The target is single-stranded DNA-binding protein.

Target sequence: MSFWTTSTGEVVAQEKEFDMGGGKSQPIPEGTRAVSFVEEAKETEYNGERYYNLKWKVATGDYKNRVTFQKVRAFDSNPAKRDKALKMLMAINMNCGGKLHQLETAPTDMDLMTNICNKPMMVEYAVWEMEGRDPGNWIKAVSSAKGAASKPAAQKPVAASPSEPPMDFDDDIPF

Starting minibinder sequence: SPVTRSDFEEFAENNRRHQKRIVRLMRKQNPGASVEELKRKAAYYAAFDSAQDFLSAYREVTA

Backbone model:
Amino acid sequence: MSFWTTSTGEVVAQEKEFDMGGGKSQPIPEGTRAVSFVEEAKETEYNGERYYNLKWKVATGDYKNRVTFQKVRAFDSNPAKRDKALKMLMAINMNCGGKLHQLETAPTDMDLMTNICNKPMMVEYAVWEMEGRDPGNWIKAVSSAKGAASKPAAQKPVAASPSEPPMDFDDDIPF
Amino acid sequence: SPVTRSDFEEFAENNRRHQKRIVRLMRKQNPGASVEELKRKAAYYAAFDSAQDFLSAYREVTA
């Protein structure tokens, strides 16, 4: 048996082209609602932009363990974008039973970890696409997990997505 | 979909990792603090309030 014999018993063809594939997982379908939690959160600065970076993880269902990163642009110079980020952060905090609303100043990493991490809520996912990149997800809305089973799609989101579609060319950067 | 036993067990394991991260962060901020005291505080912050909401929402469907 040749070194070049594959697991199916075939010898590898002598070709110059090969695509590794991989890294092309399908995004969570547009509009999917799944109970998810923030696994980690911290203040991050990248390319001169300061934001809270939230690592979301799906807790159950067909997309369990899927990771999505969310930039919460609570320091954006555009006031409309900052307002949406604050409203999203507040909605996340309230679904977690957190106390971030009691702070006078911007939450620290410790404040985030103790108030909004590892606490499940209902999350609505959306899809984004950018030319030259695999499709990804962004967090469109959050709401209470409490009514999820008794109320199929009628649950009104508490907060909108961040002040812009959240996907940038660097949204895939790990925590 | 309904919450399975496996989903709950994985969430409990995630909770333990979360507690470790909290302890690590608190030790950086308070190097002289008792590890046992920090573990107690981390368990308090990792309380299951929203986990109970999660479980309640899906137990009703599976019952």

Every structure and binding effect described here is a computational prediction, not a measurement.

## Design 1: H18F+L25A+K28E

The predicted effect of H18F+L25A+K28E, all in the binder's first helix, was favorable. Phe18 gave up histidine's hydrogen bond to the backbone of target Met113 but still lay against Met113, Cys117 and Asn118, a partly nonpolar patch that plausibly suits a phenyl ring. Ala25 kept leucine's contact with target Met113 but lost Met110, and position 28 stayed off the interface. No single edit could be credited. This design became the parent, the base for further edits.

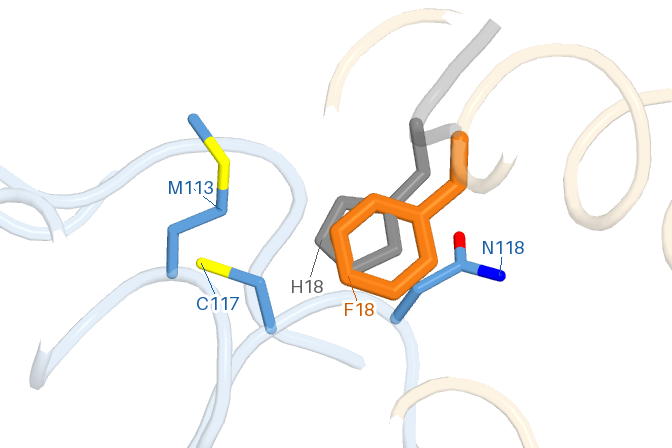
H18F beside target Met113, Cys117 and Asn118, with the old side chain gray, the new one orange and target residues blue. Dashes in these pictures mark polar contacts in a single prediction; the description keeps to bonds found in a majority of the models.

## Design 2: N15Q+M26N

The binder was changed by N15Q+M26N, and predicted binding was severely impaired. In the parent, Asn15 grazed target Asn118 and Met26 grazed target Met110. The variant could not be placed reliably, so the cost of lengthening one side chain could not be separated from that of making the other polar. Both edits were dropped.

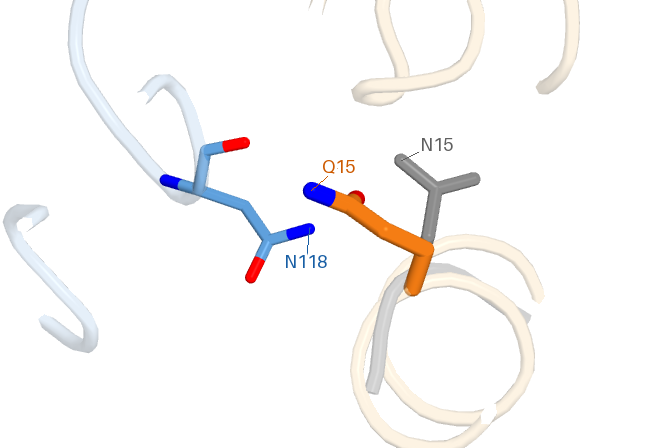
N15Q near target Asn118, with the variant laid onto the parent's pose.

## Design 3: Y44S

Benchmarked against the parent, Y44S ranked far higher for predicted binding and was carried forward. Tyr44, in the second helix, had only brushed target Lys99; serine brushed Lys99 and Asn115.

The larger changes lay elsewhere. Binder Ala46 gained a backbone-to-backbone hydrogen bond with target Thr114 and contact with Asn115, while binder Asn15 gained a hydrogen bond to target Asn118. Binder Glu10, Arg21 and Tyr45 lost hydrogen bonds. A small polar residue may have let the adjoining loop settle more favorably.

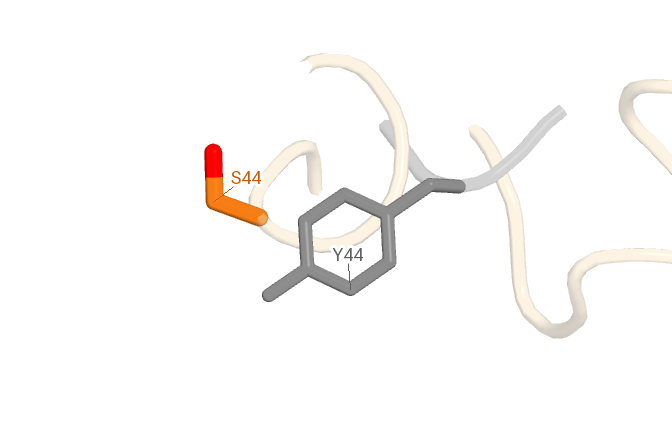
Y44S, with the old binder laid onto the new pose and no target residue close enough to draw.

## Design 4: Y45H

Relative to the parent, Y45H seemed to strongly disfavor the modelled complex, and it was discarded. Both rings at this loop position rested on target Thr114. Binder Ala43 gained a backbone hydrogen bond to target Lys99, but binder Asp49 lost its salt bridge with target Lys119. Tyrosine may have held the loop in a better shape.

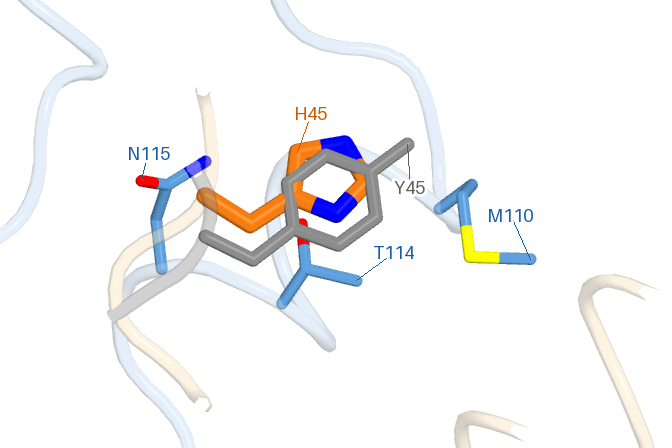
Y45H beside target Met110, Thr114 and Asn115.

## Design 5: V3L

The computed effect of V3L on binding was highly detrimental. Val3, in the binder's opening loop, sat against target Thr60, whereas the leucine variant had no dependable placement. The longer side chain may not have fitted, and valine stayed.

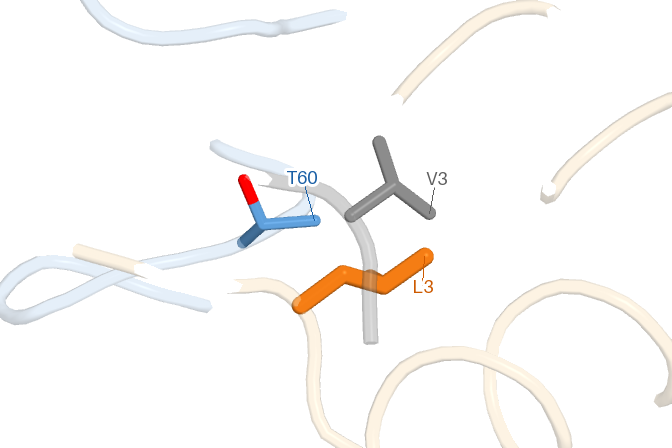
V3L beside target Thr60.

## Design 6: R27I

After R27I, predicted binding was enhanced, and this design became the parent. Neither residue at this first-helix position made lasting contact with the target. Elsewhere, the backbones of binder Ala43 and Ala46 gained hydrogen bonds to target Lys99 and Asn115, respectively, while binder Gln29 left target Met110. The benefit was presumably indirect.

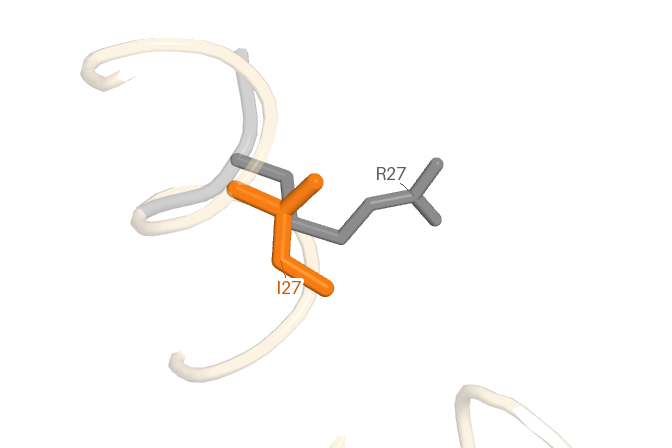
R27I, with no target residue close enough to draw.

## Design 7: M26L+A47M

Against the parent, M26L+A47M ranked far lower for predicted binding and was set aside. Binder Met26 had only skimmed target Met110, but Ala47 in the loop lay against target Thr114, their backbones hydrogen-bonded. No reliable complex emerged for the variant. Methionine may have crowded this close approach, although neither edit was tested alone.

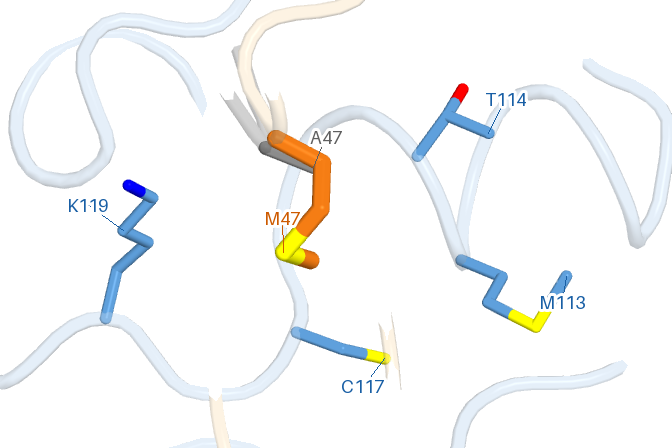
A47M among target Met113, Thr114, Cys117 and Lys119.

## Design 8: D49E

D49E seemed to leave predicted complex formation about unchanged. Asp49, in the binder's loop, had only marginal contact with target Lys119 in this parent, and glutamate had no steady partner. Keeping the charge at a loosely engaged position probably altered little. The parent was retained.

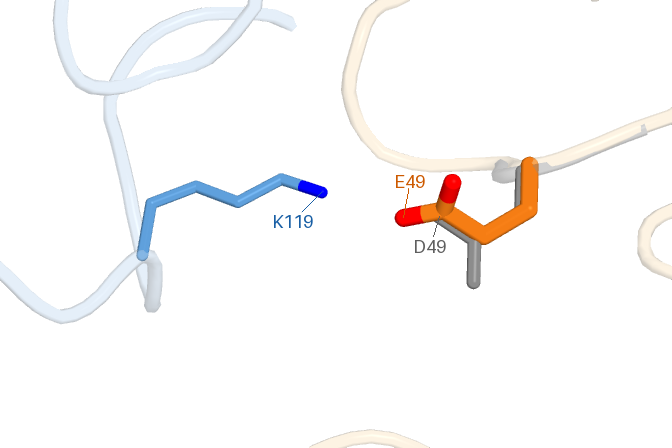
D49E near target Lys119.

## Design 9: I22L

The effect of I22L on predicted binding was strongly detrimental, so it was not kept. Ile22, in the first helix, contacted target Met113 and Thr114. Leucine kept both and also reached target Met110, which binder Ala25 no longer touched. Moving the branch outward may have disturbed neighboring packing despite the added contact.

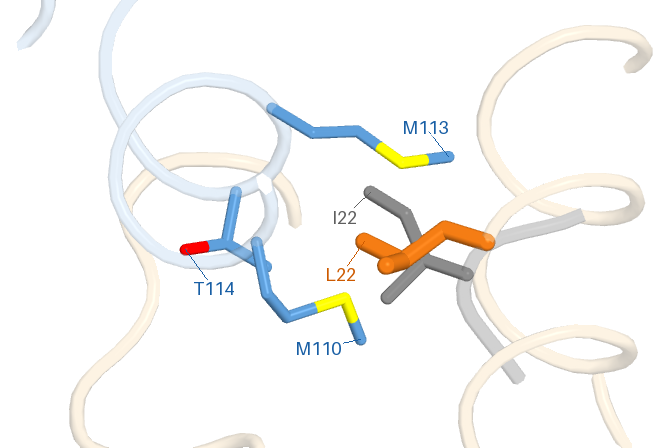
I22L beside target Met110, Met113 and Thr114.

## Design 10: E10A+F11M+F18P

The first helix was changed by E10A+F11M+F18P, and a large predicted impairment followed. Ala10 lost the salt bridge to target Lys64. Met11 kept target Pro120 but lost Phe37 and Asn118, while Pro18 kept target Asn118 but lost Met113 and Cys117. Hydrogen bonds from binder Asp7 to target Thr60 and binder Asn15 to target Asn118 also disappeared. Proline tends to break helices, but any of these losses could have contributed. None of the edits was kept.

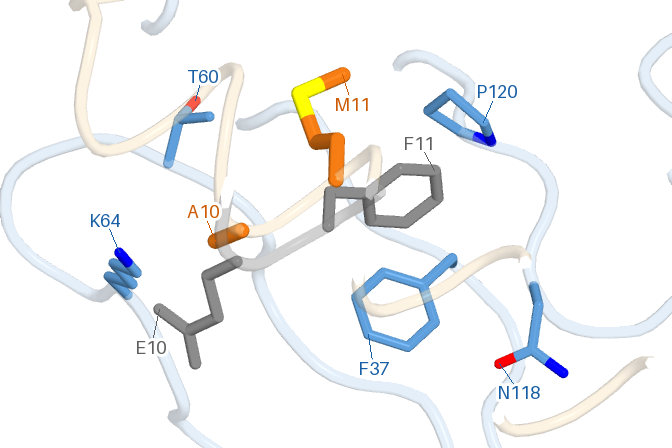
F11M and E10A with target Phe37, Thr60, Lys64, Asn118 and Pro120.

## Design 11: F18I

Compared with the parent, F18I ranked far lower for computed binding and was rejected. Isoleucine retained target Asn118 but lost Met113 and Cys117, although binder Arg21 now met Met113. Being nonpolar was apparently insufficient at position 18 without the reach to span this patch.

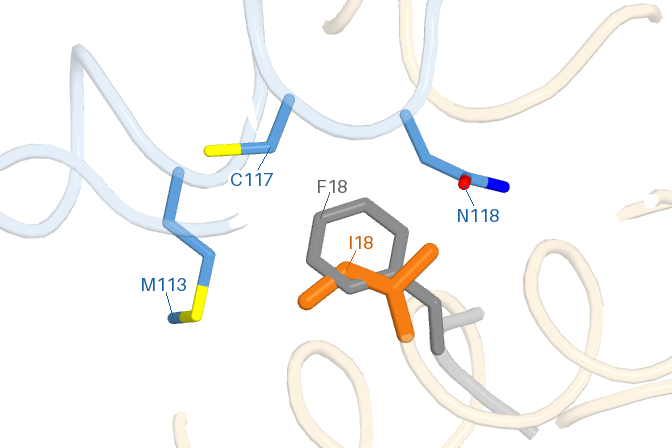
F18I beside target Met113, Cys117 and Asn118.

## Design 12: S1E

Relative to the parent, S1E was predicted to strongly disfavor complex formation. The binder's terminal serine had lightly touched target Gly61. Glutamate contacted target Gly61 and Ser150, with a backbone hydrogen bond to the latter, but brought its negative charge near target Asp62. Binder Ala46 also lost its hydrogen bond to target Asn115. Repulsion may have outweighed the gains, and serine stayed.

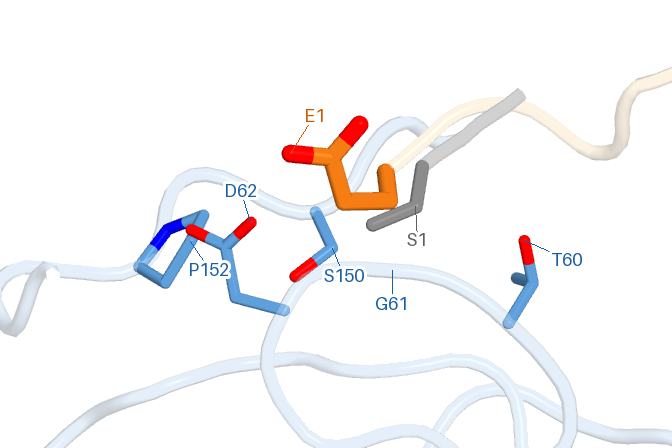
S1E among target Thr60, Gly61, Asp62, Ser150 and Pro152.

## Design 13: A46R

The modelled effect of A46R on binding was severely detrimental. In the parent's loop, Ala46 nestled against target Lys99 and Asn115, its backbone hydrogen-bonded to Thr114, Asn115 and Lys119. The variant gave no trustworthy arrangement and was dropped. A long, positive side chain was probably ill suited to a tight site flanked by lysines.

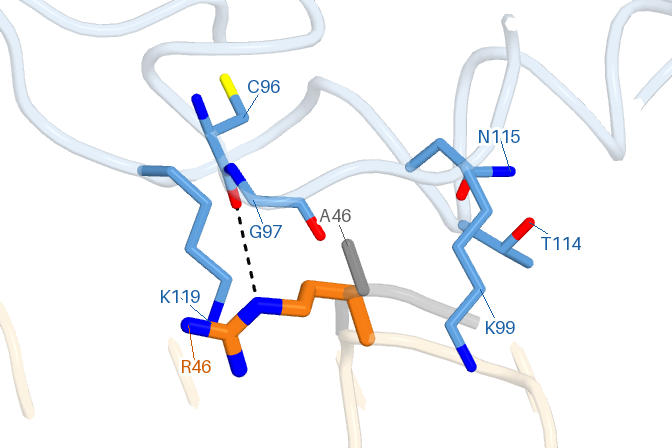
A46R among target Cys96, Gly97, Lys99, Thr114, Asn115 and Lys119.

## Design 14: E10Q+N15L

With E10Q+N15L in the first helix, predicted binding suffered greatly. Gln10 replaced the salt bridge to target Lys64 with a hydrogen bond, and Leu15 replaced the hydrogen bond to target Asn118 with simple packing. Binder Asp7 also lost its hydrogen bond to target Thr60. Either edit could have hurt by weakening a polar pairing, and neither was retained.

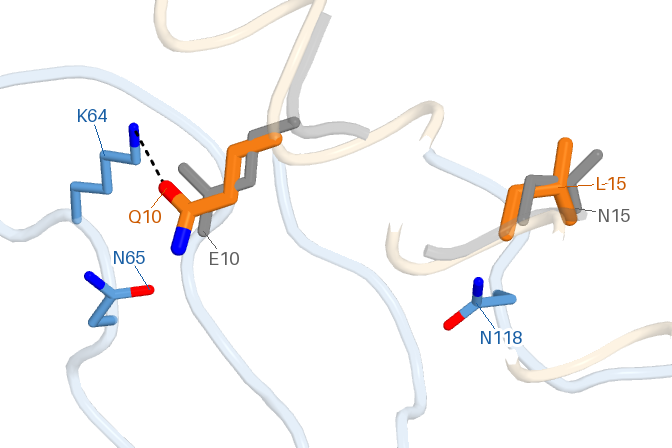
E10Q and N15L with target Lys64, Asn65 and Asn118.

## Design 15: S44A

Benchmarked against the parent, S44A ranked far lower for predicted binding. Alanine brushed target Lys99 and Asn115 just as serine had. However, binder Ala46 lost its backbone hydrogen bond to target Asn115, and binder Ala47 its packing against target Thr114. Small size alone thus seemed not to explain Y44S; the hydroxyl may have helped shape the loop. Serine was kept.

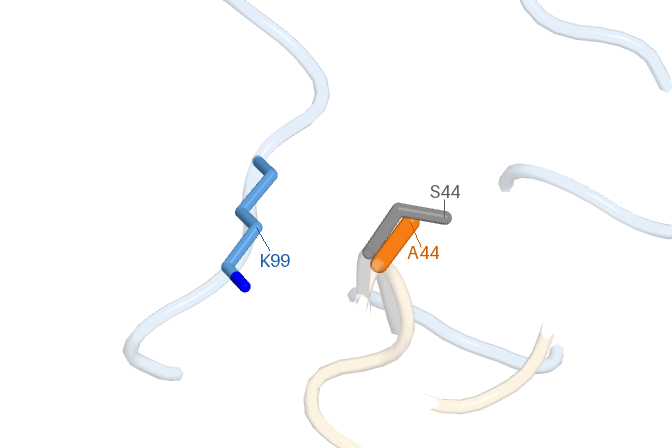
S44A near target Lys99.

## Design 16: F18K

F18K seemed to disfavor the modelled complex, and the parent stood. Lysine lost target Cys117 but kept Met113 and Asn118, adding a salt bridge with Glu40 and a hydrogen bond to the Glu39 backbone. Binder Arg21 also engaged target Glu40 and Met113. These contacts may have partly offset the missing ring, as the setback was smaller than with isoleucine.

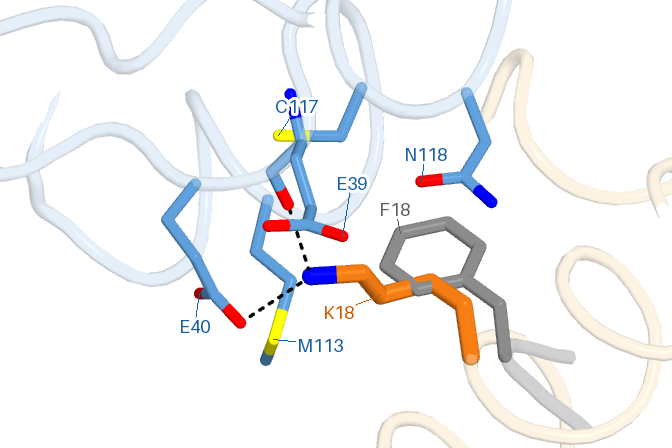
F18K with target Glu39, Glu40, Met113, Cys117 and Asn118.

## Design 17: F8A+I22V

The predicted effect of F8A+I22V on binding was favorable, and both first-helix edits were kept. Position 8 had no lasting target contact before or after. Val22 retained target Met113 but lost Thr114, and binder Asp7 lost its hydrogen bond to target Thr60. These contacts did not explain the gain, and neither edit was isolated.

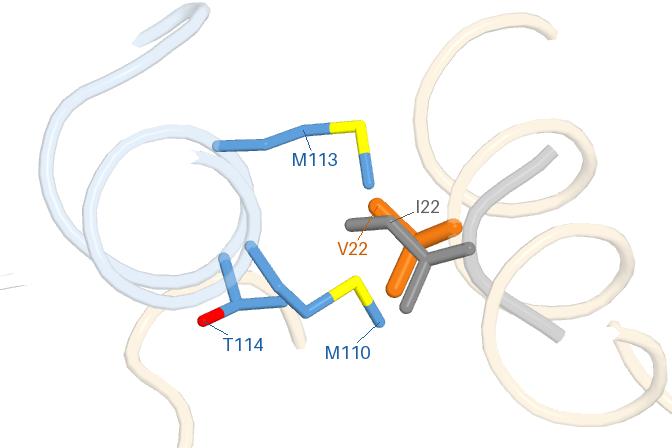
I22V beside target Met110, Met113 and Thr114.

## What the predictions favored

Design 17 was the best overall, ranking far above the start for predicted binding, with a confidently modelled interface. It carried F8A+H18F+I22V+L25A+R27I+K28E+Y44S.

Final sequence: SPVTRSDAEEFAENNRRFQKRVVRAMIEQNPGASVEELKRKAASYAAFDSAQDFLSAYREVTA

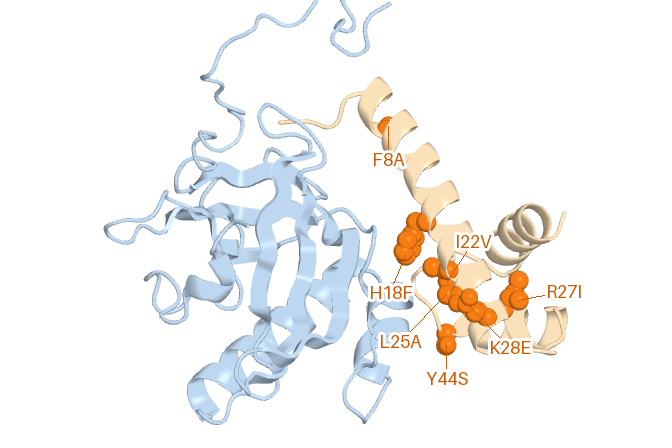
The final complex, with the target pale blue, the binder pale orange and side chains that differ from the start as orange spheres.

Along the binder's first helix, the predictions favored nonpolar side chains of particular shapes: Phe18 across target Met113, Cys117 and Asn118, Phe11 against target Ala59, Thr60 and Pro120, and a beta-branched residue at 22 on target Met113. The best design also kept acidic Asp7 and Glu10 paired with target Lys64, Asn15 hydrogen-bonded to target Asn118, and compact Val3 on target Thr60.

The binder's loop after the second helix held target Thr114, Asn115 and Lys119 largely through its backbone. Here the predictions favored small Ala46 and Ala47, preceded by Ser44 and Tyr45.

They disfavored variants with bulk at binder positions 46 or 47, leucine at 3 or 22, isoleucine or lysine at 18, weakened polar pairings at 10 and 15, or a glutamate at position 1 beside target Asp62.